The target is the glucitol/sorbitol-specific IIA component of a PTS system from Negativicutes.

Target sequence: MIIVKYRVAFTAIGDFALQLLQTRGSLIIFDKDVPYAYENMVLSHTKGDLKEDVAPGDTVLIAEREYTVARVGADANKNLRTHGHATLLFAESDDSEELRPGEILLTGARFPRIMVGDLLEIF

Starting nanobody (VHH), numbered sequentially along the chain: QLQLVESGGGLVQAGGSMRLSCAASGSISRDIMGWHRQAPGKQRELVAAILDTATSYDDSVKGRFTISRDNTKNTVYLQMNSLKVEDTAVYYCARIEFTASGITDYWGQGTQVTVSS

A model of the two together, with the target as the first chain:
Amino acid sequence: MIIVKYRVAFTAIGDFALQLLQTRGSLIIFDKDVPYAYENMVLSHTKGDLKEDVAPGDTVLIAEREYTVARVGADANKNLRTHGHATLLFAESDDSEELRPGEILLTGARFPRIMVGDLLEIF
Amino acid sequence: QLQLVESGGGLVQAGGSMRLSCAASGSISRDIMGWHRQAPGKQRELVAAILDTATSYDDSVKGRFTISRDNTKNTVYLQMNSLKVEDTAVYYCARIEFTASGITDYWGQGTQVTVSS
């Protein structure tokens, strides 16, 4: 049996959020309002309920594209449970670069193509 | 601990220009960096932010202020043109970190900008 750990829908896309994905390989997600000037850089989503901690080896579906969790920062699970905060880093393979506490490293072949209404799901 | 030091403020006449600098004690290449200001008797407000090449500005400064960065020098700049008396404030450089307690900013000591009519 596969347990859905987290399931949310994107509700807003900052004007630069997808450009930052292309240039830096990262997305910042939130289920709470950010200060106005920072809204341009983040993805907002519905409130979720994290059923189990995100762990290496988990599957993440973003807009129907599959990724594998390679590493999880020390505060990422707490941040997800509290306000749906995470910085998702996308790479083709796990690198040796140190993660910041709120970061989650995902591996997969291509960046996701995200529109409002698309789902983020973690198994 | 990251340290941020602002410089470049001073007295300038309305219509003038000024460039602020923010030197960081370490790498900021992965960070959202911002300039905030606090006018007398008002709350701090974010005026500009930058992540990589993406920039965002408060409506009151769009077209007049430009935020930029030099990652090789760990420095963030704020170019301020067409200054108005309303721009008078202490300007603070900040790093933005998203945490479980919300958004956490590291602030520098600030640099005073005074625009005279």
């Amino acid at each position: 049996m596969i347990i859905v750990k987290y399931r949310v829908a994107f509700t807003a896309i900052g004007d630069f959020a997808l450009q930052l994905l292309q240039t830096r390989g990262s997305l910042i997600i939130f289920d709470k309002d950010v200060p106005y000037a920072y809204e341009n850089m983040v993805l907002s989503h519905t409130k979720g309920d994290l059923k189990e901690d995100v762990a290496p080896g988990d599957t993440v579906l973003i807009a129907e594209r599959e990724y594998t969790v390679a590493r999880v920062g020390a505060d990422a699970n707490k941040n997800l449970r509290t306000h749906g905060h995470a910085t998702l880093l996308f790479a083709e393979s796990d690198d040796s670069e140190e993660l910041r506490p709120g970061e989650i490293l995902l591996t997969g072949a291509r960046f996701p193509r995200i529109m409002v209404g698309d789902l983020l799901e973690i198994f | 601990q990251l340290q941020l030091v602002e410089s470049g403020g001073g007295l300038v006449q309305a219509g003038g220009s000024m460039r602020l600098s923010c030197a960081a004690s370490g790498s900021i290449s992965r960070d959202i960096m911002g300039w905030h200001r606090q006018a007398p008797g008002k709350q701090r407000e974010l005026v500009a932010a930058i992540l990589d090449t993406a920039t965002s500005y408060d409506d009151s400064v769009k077209g007049r202020f430009t935020i930029s960065r030099d990652n090789t020098k760990n420095t963030v700049y704020l170019q301020m043109n067409s200054l108005k008396v309303e721009d008078t404030a202490v300007y603070y450089c900040a790093r933005i970190e998203f945490t479980a307690s919300g958004i956490t900013d590291y602030w520098g000591q600030g640099t005073q900008v005074t625009v005279s009519s």

All structures and effects on binding described here are computed predictions, not measurements.

## Candidate 1: S56T and G102L

Binder Ser56 in CDR2 hydrogen-bonds to target Asn40 and the Ala37 backbone, while Gly102 in CDR3 only grazes target His83. Replacing both is predicted to boost binding, and this candidate becomes the parent sequence. Thr56 rests against target Phe16, and Leu102 against target Pro35. Added nonpolar contact probably helps, although neither replacement is tested alone.

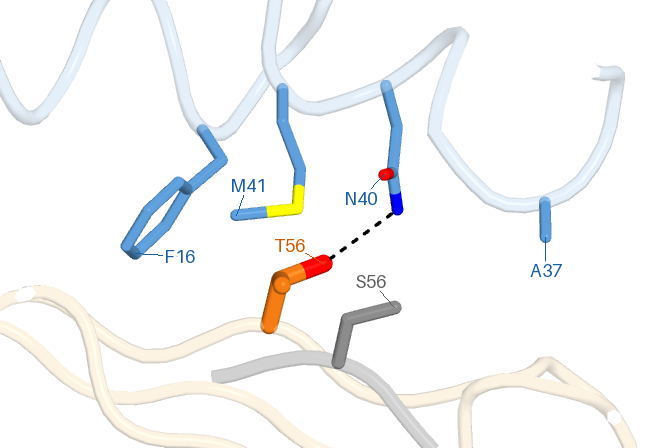
S56T beside target Phe16, Ala37, Asn40 and Met41, with the old side chain gray, the new one orange and target residues blue. These views use one predicted model apiece and draw its polar contacts as dashes; some don't hold up in repeat predictions, and the text doesn't count them.

## Candidate 2: L51F and A100G

Leu51 in CDR2 contacts target Leu20. Ala100 in CDR3 lies against target Lys78 and Thr82, and its backbone hydrogen-bonds to target Asn79 and His83. The candidate scores below the parent sequence and is dropped. Phe51 adds contact with target Arg24, but Gly100 keeps only the Asn79 bond, a loss that may outweigh any gain.

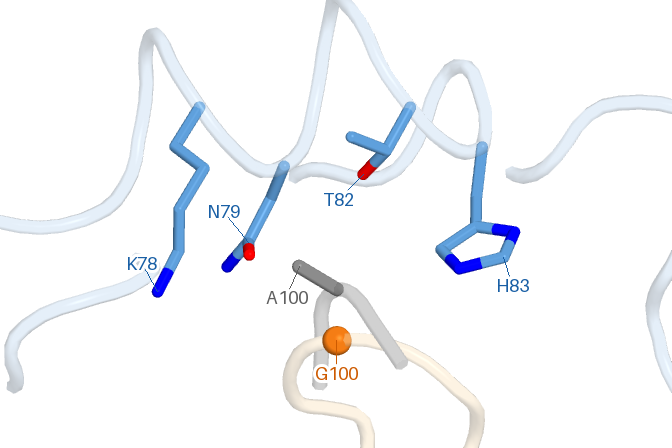
A100G with target Lys78, Asn79, Thr82 and His83.

## Candidate 3: T55W

Thr55 in CDR2 makes only marginal contact with target Phe16 and Gln19. With tryptophan here, predicted binding is improved, and the replacement is kept. Trp55 packs against target Phe16 and forms a backbone hydrogen bond to target Asn40, which may seat the loop more firmly.

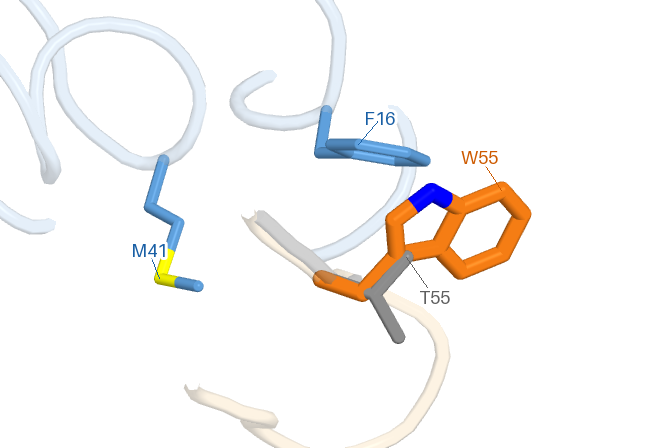
T55W near target Phe16 and Met41, with the old binder laid onto the new pose.

## Candidate 4: I50L, L51W and D52Y

Within CDR2, Ile50 has no consistent target contact, Leu51 touches target Leu20 and Arg24, and Asp52 hydrogen-bonds to target Thr23 while resting on Arg24. Predicted binding is stronger, and all three replacements join the parent sequence.

Leu50 also lacks a consistent contact, but Trp51 spans target Leu20, Ser26, Ile28 and Met41, and Tyr52 covers target Leu20 and Arg24. The broad rings plausibly suit this largely nonpolar patch, though this candidate cannot separate their contributions.

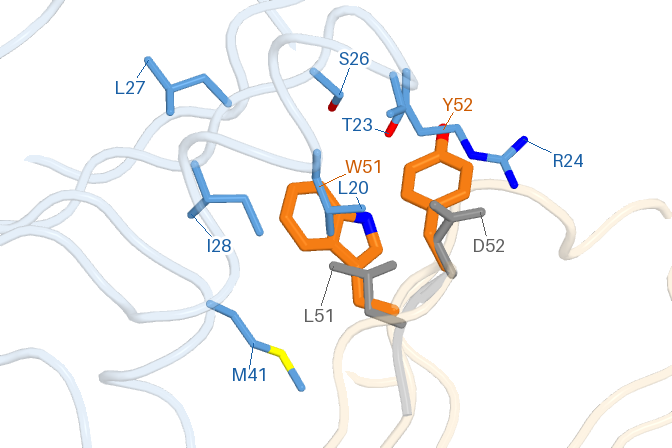
L51W and D52Y with target Leu20, Thr23, Arg24, Ser26, Leu27, Ile28 and Met41.

## Candidate 5: Y52D, A100T and I103T

Binder Tyr52 lies on target Leu20 and Arg24, and Ala100 engages target Lys78, Asn79, Thr82 and His83. Ile103 in CDR3 contacts target Pro35 and Tyr38. Predicted binding is sharply reduced, so the parent sequence stands.

Asp52 regains its bond to target Thr23, but Thr100 merely brushes target Asn79 and Thr103 disengages. A branched side chain may fit poorly at 100, and threonine offers less nonpolar surface at 103, but any of the three could drive the loss.

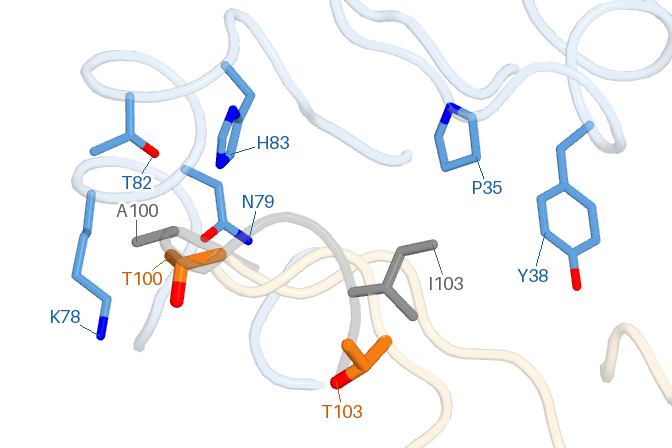
A100T and I103T with target Pro35, Tyr38, Lys78, Asn79, Thr82 and His83.

## Candidate 6: I32L, W55Y and I103V

Ile32 in CDR1 grazes target Ile28 and Tyr38, Trp55 engages target Phe16 and Asn40, and Ile103 meets target Pro35 and Tyr38. The combination scores far below the parent sequence and is discarded. Leu32 packs against target Tyr38 and Met41, and Tyr55 preserves both tryptophan contacts, but Val103 loses its partners. Valine may be too short, although its effect is not isolated.

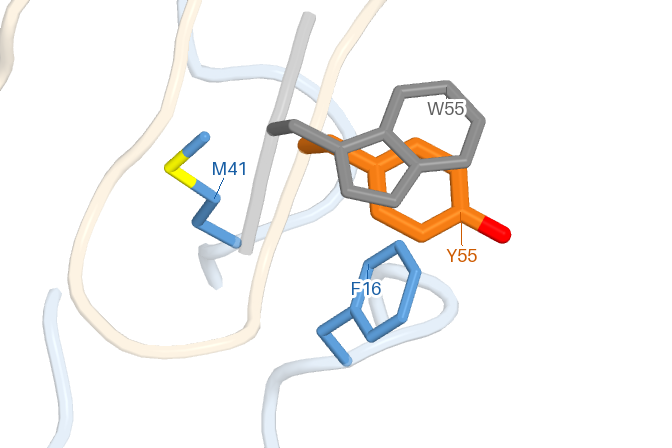
W55Y with target Phe16 and Met41.

## Candidate 7: Y52D

Binder Tyr52, which covers target Leu20 and Arg24, reverts to aspartate. This alone is predicted to diminish binding greatly, and tyrosine stays. Asp52 still touches both residues, and adds a hydrogen bond to target Thr23 and a salt bridge to Arg24. These polar interactions, which must compete with water, apparently cannot make up for the aromatic ring.

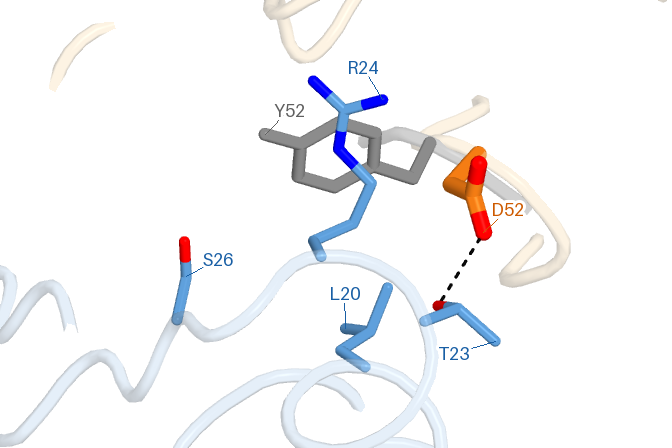
Y52D with target Leu20, Thr23, Arg24 and Ser26.

## Candidate 8: W51F and W55P

Binder Trp51 spans target Leu20, Ser26, Ile28 and Met41, while Trp55 meets target Phe16 and Asn40. Predicted binding is much weaker, and neither replacement is kept. The binder cannot be placed reliably on the target, so there are no new contacts to interpret. Losing two large rings may leave CDR2 with too little packing surface.

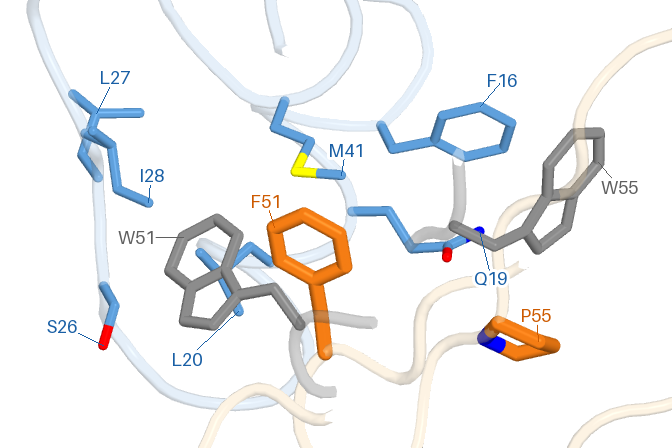
W51F and W55P with target residues including Phe16, Leu20, Ile28 and Met41.

## Candidate 9: E97D

Glu97 in the binder's CDR3 lightly touches target Pro101. Shortening it leaves predicted binding greatly reduced, and the parent sequence is retained. Asp97 forms a salt bridge with target Arg100, but the binder shifts: Thr56, Phe98 and Ala100 lose packing with target Ala37, Phe30 and Lys78, respectively. The new charge pair seems to come at the expense of the wider fit.

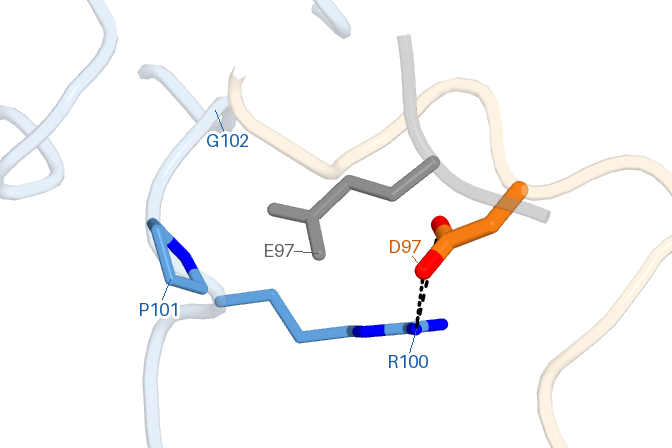
E97D with target Arg100, Pro101 and Gly102.

## Candidate 10: W55P

Binder Trp55 rests on target Phe16 and bonds through its backbone to target Asn40. The proline candidate scores far below the parent sequence and is set aside. Pro55 hardly reaches Phe16, the Asn40 bond is absent, and binder Thr56 no longer packs against target Ala37. In this sequence, proline appears to unseat the end of CDR2.

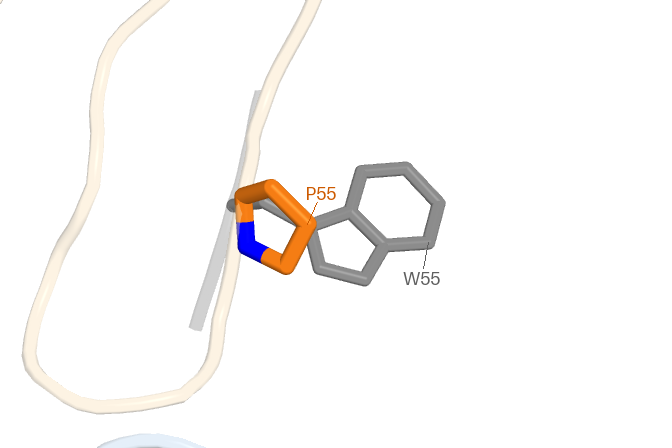
W55P, with the old binder laid onto the new pose and no target residue close enough to draw.

## Candidate 11: W51L and L102G

Binder Trp51 covers target Leu20, Ser26, Ile28 and Met41, and Leu102 contacts target Phe30, Pro35 and His83. Restoring both starting residues makes predicted binding far weaker, so the parent sequence stays. Leu51 only skims target Leu20, Ile28 and Met41, and Gly102 scarcely meets target His83. Lost hydrophobic packing at either or both sites is the likely cause.

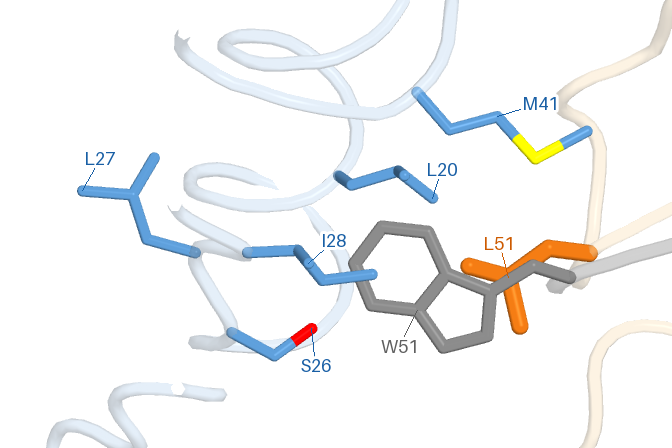
W51L with target Leu20, Ser26, Leu27, Ile28 and Met41.

## Candidate 12: W51F and Y52D

Binder Trp51 and Tyr52 together cover target Leu20, Arg24, Ser26, Ile28 and Met41. The two replacements are predicted to diminish binding substantially and are dropped. Phe51 keeps the tryptophan's partners except target Ser26, and Asp52 again bonds to target Thr23. Because Y52D causes a large loss alone, the cost of phenylalanine, if any, is unresolved.

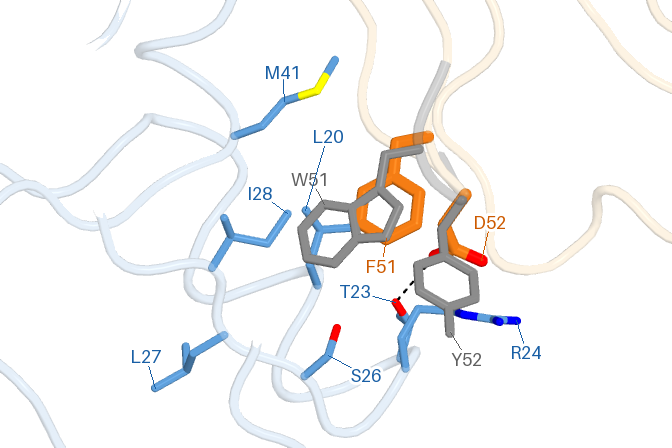
W51F and Y52D with target residues including Leu20, Thr23, Arg24, Ser26, Ile28 and Met41.

## Candidate 13: W55P and L102G

Binder Trp55 engages target Phe16 and Asn40, while Leu102 lies against target Phe30, Pro35 and His83. Predicted binding is greatly reduced, and the candidate is discarded.

Pro55 has no consistent contact, and Gly102 only brushes target Phe30 and His83. The binder moves, and Arg30 and Asp31 in CDR1 lose their salt bridges to target Glu103 and Arg100. Reduced packing in two loops may thus disturb the third.

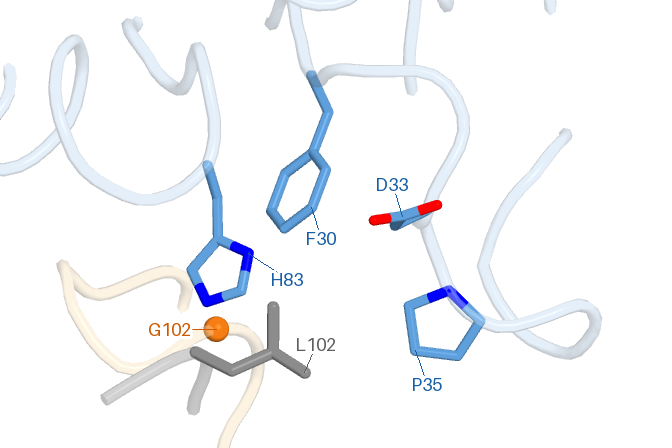
L102G with target Phe30, Asp33, Pro35 and His83.

## Candidate 14: F98W

Phe98 in CDR3 sits among target Phe30, Pro35, Tyr38 and His85. With tryptophan, the candidate scores far below the parent sequence, so phenylalanine stays. Trp98 gains target Ile28 and Val42 but gives up Pro35. Nearby, binder Ile103 loses target Pro35 and Tyr38, and Leu102 trades target His83 for Tyr38. The larger ring probably crowds the rest of its loop out of position.

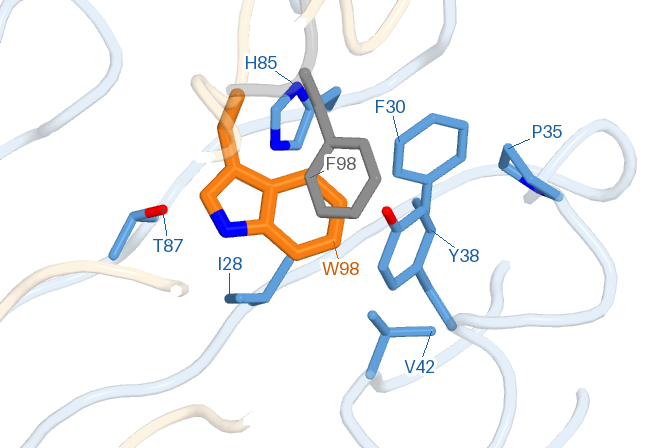
F98W with target Ile28, Phe30, Pro35, Tyr38, Val42, His85 and Thr87.

## Candidate 15: D105Y

Asp105 in CDR3 makes no sustained contact with the target. Tyrosine here is predicted to boost binding and enters the parent sequence. Tyr105 makes no sustained contact either. Elsewhere, binder Phe98 gains target Ile28, and framework Leu46 loses target Tyr38. The contacts do not clearly explain the gain, though an indirect effect on loop shape is possible.

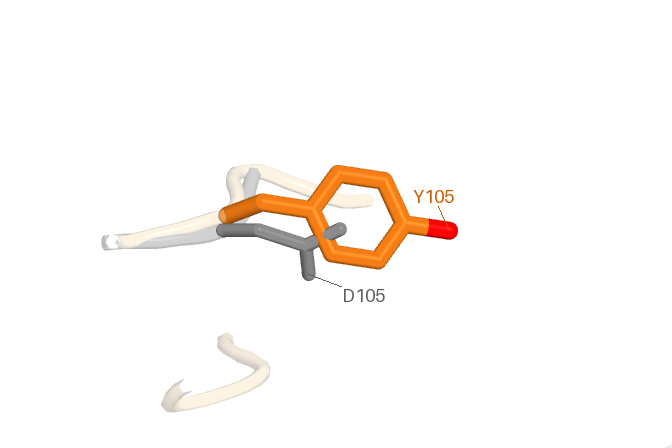
D105Y, with no target residue close enough to draw.

## Candidate 16: F98L and A100V

Binder Phe98 contacts target Ile28, Phe30, Tyr38 and His85, while Ala100 engages target Lys78, Asn79, Thr82 and His83. Predicted binding is much weaker, and neither replacement is carried forward.

Leu98 packs against only target Phe30 and Tyr38, with a backbone bond to His85. Val100 touches the same residues as alanine but lacks the backbone bond to target Asn79. The missing ring, the added branching or both may be responsible.

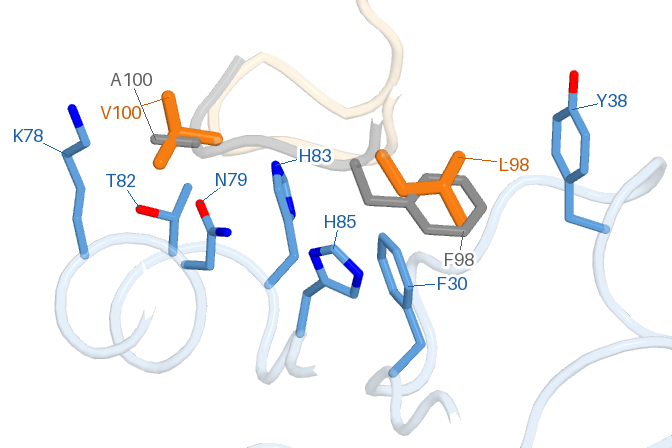
F98L and A100V with target Phe30, Tyr38, Lys78, Asn79, Thr82, His83 and His85.

## Candidate 17: W55P

Proline again replaces binder Trp55, which contacts target Phe16 and Asn40, now in a parent sequence carrying Tyr105. Predicted binding is essentially unchanged, and tryptophan is retained.

Unlike in candidate 10, Pro55 keeps both the Phe16 packing and the backbone bond to Asn40, presumably through its carbonyl. Maintaining these contacts may therefore matter more than having an aromatic ring. How Tyr105 changes the tolerance for proline is unclear.

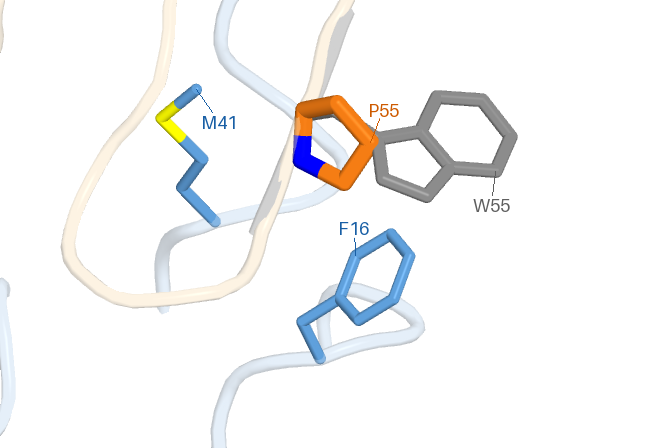
W55P with target Phe16 and Met41.

## Final design and target preferences

Candidate 15 is the best design overall. It carries I50L, L51W, D52Y, T55W, S56T, G102L and D105Y, its interface is confidently modelled, and its predicted binding is far stronger than that of the starting nanobody.

Final sequence: QLQLVESGGGLVQAGGSMRLSCAASGSISRDIMGWHRQAPGKQRELVAALWYTAWTYDDSVKGRFTISRDNTKNTVYLQMNSLKVEDTAVYYCARIEFTASLITYYWGQGTQVTVSS

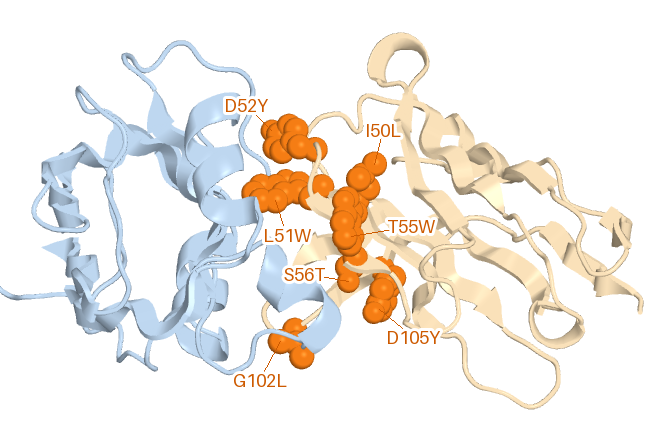
The final complex, with the target pale blue, the binder pale orange and side chains that differ from the start as orange spheres.

In CDR2, the predictions favor large aromatic side chains: Trp51 over target Leu20, Ile28 and Met41, and Tyr52 over target Leu20 and Arg24. The case for Tyr52 is firmer, because it is replaced in isolation. At binder position 55, they favor packing against target Phe16 with a backbone bond to Asn40, which tryptophan supplies more dependably than proline. Thr56 adds contact with target Ala37 and Met41.

In CDR3, the predictions favor closely matched sizes. Phe98 fits among target Ile28, Phe30, Tyr38 and His85, and small Ala100 allows backbone bonds to target Asn79 and His83. Leu102 and Ile103 provide aliphatic packing around target Pro35, although positions 100, 102 and 103 are varied only in combinations. Tyr105 is favored over aspartate without direct contact. In CDR1, Arg30 and Asp31 supply modelled salt bridges but are never varied.

The predictions disfavor aspartate at binder positions 52 and 97, tryptophan at 98, and combinations that replace Ala100 or shrink residues 51, 98, 102 or 103. They do not reward a new salt bridge that costs an aromatic ring or disturbs the surrounding packing.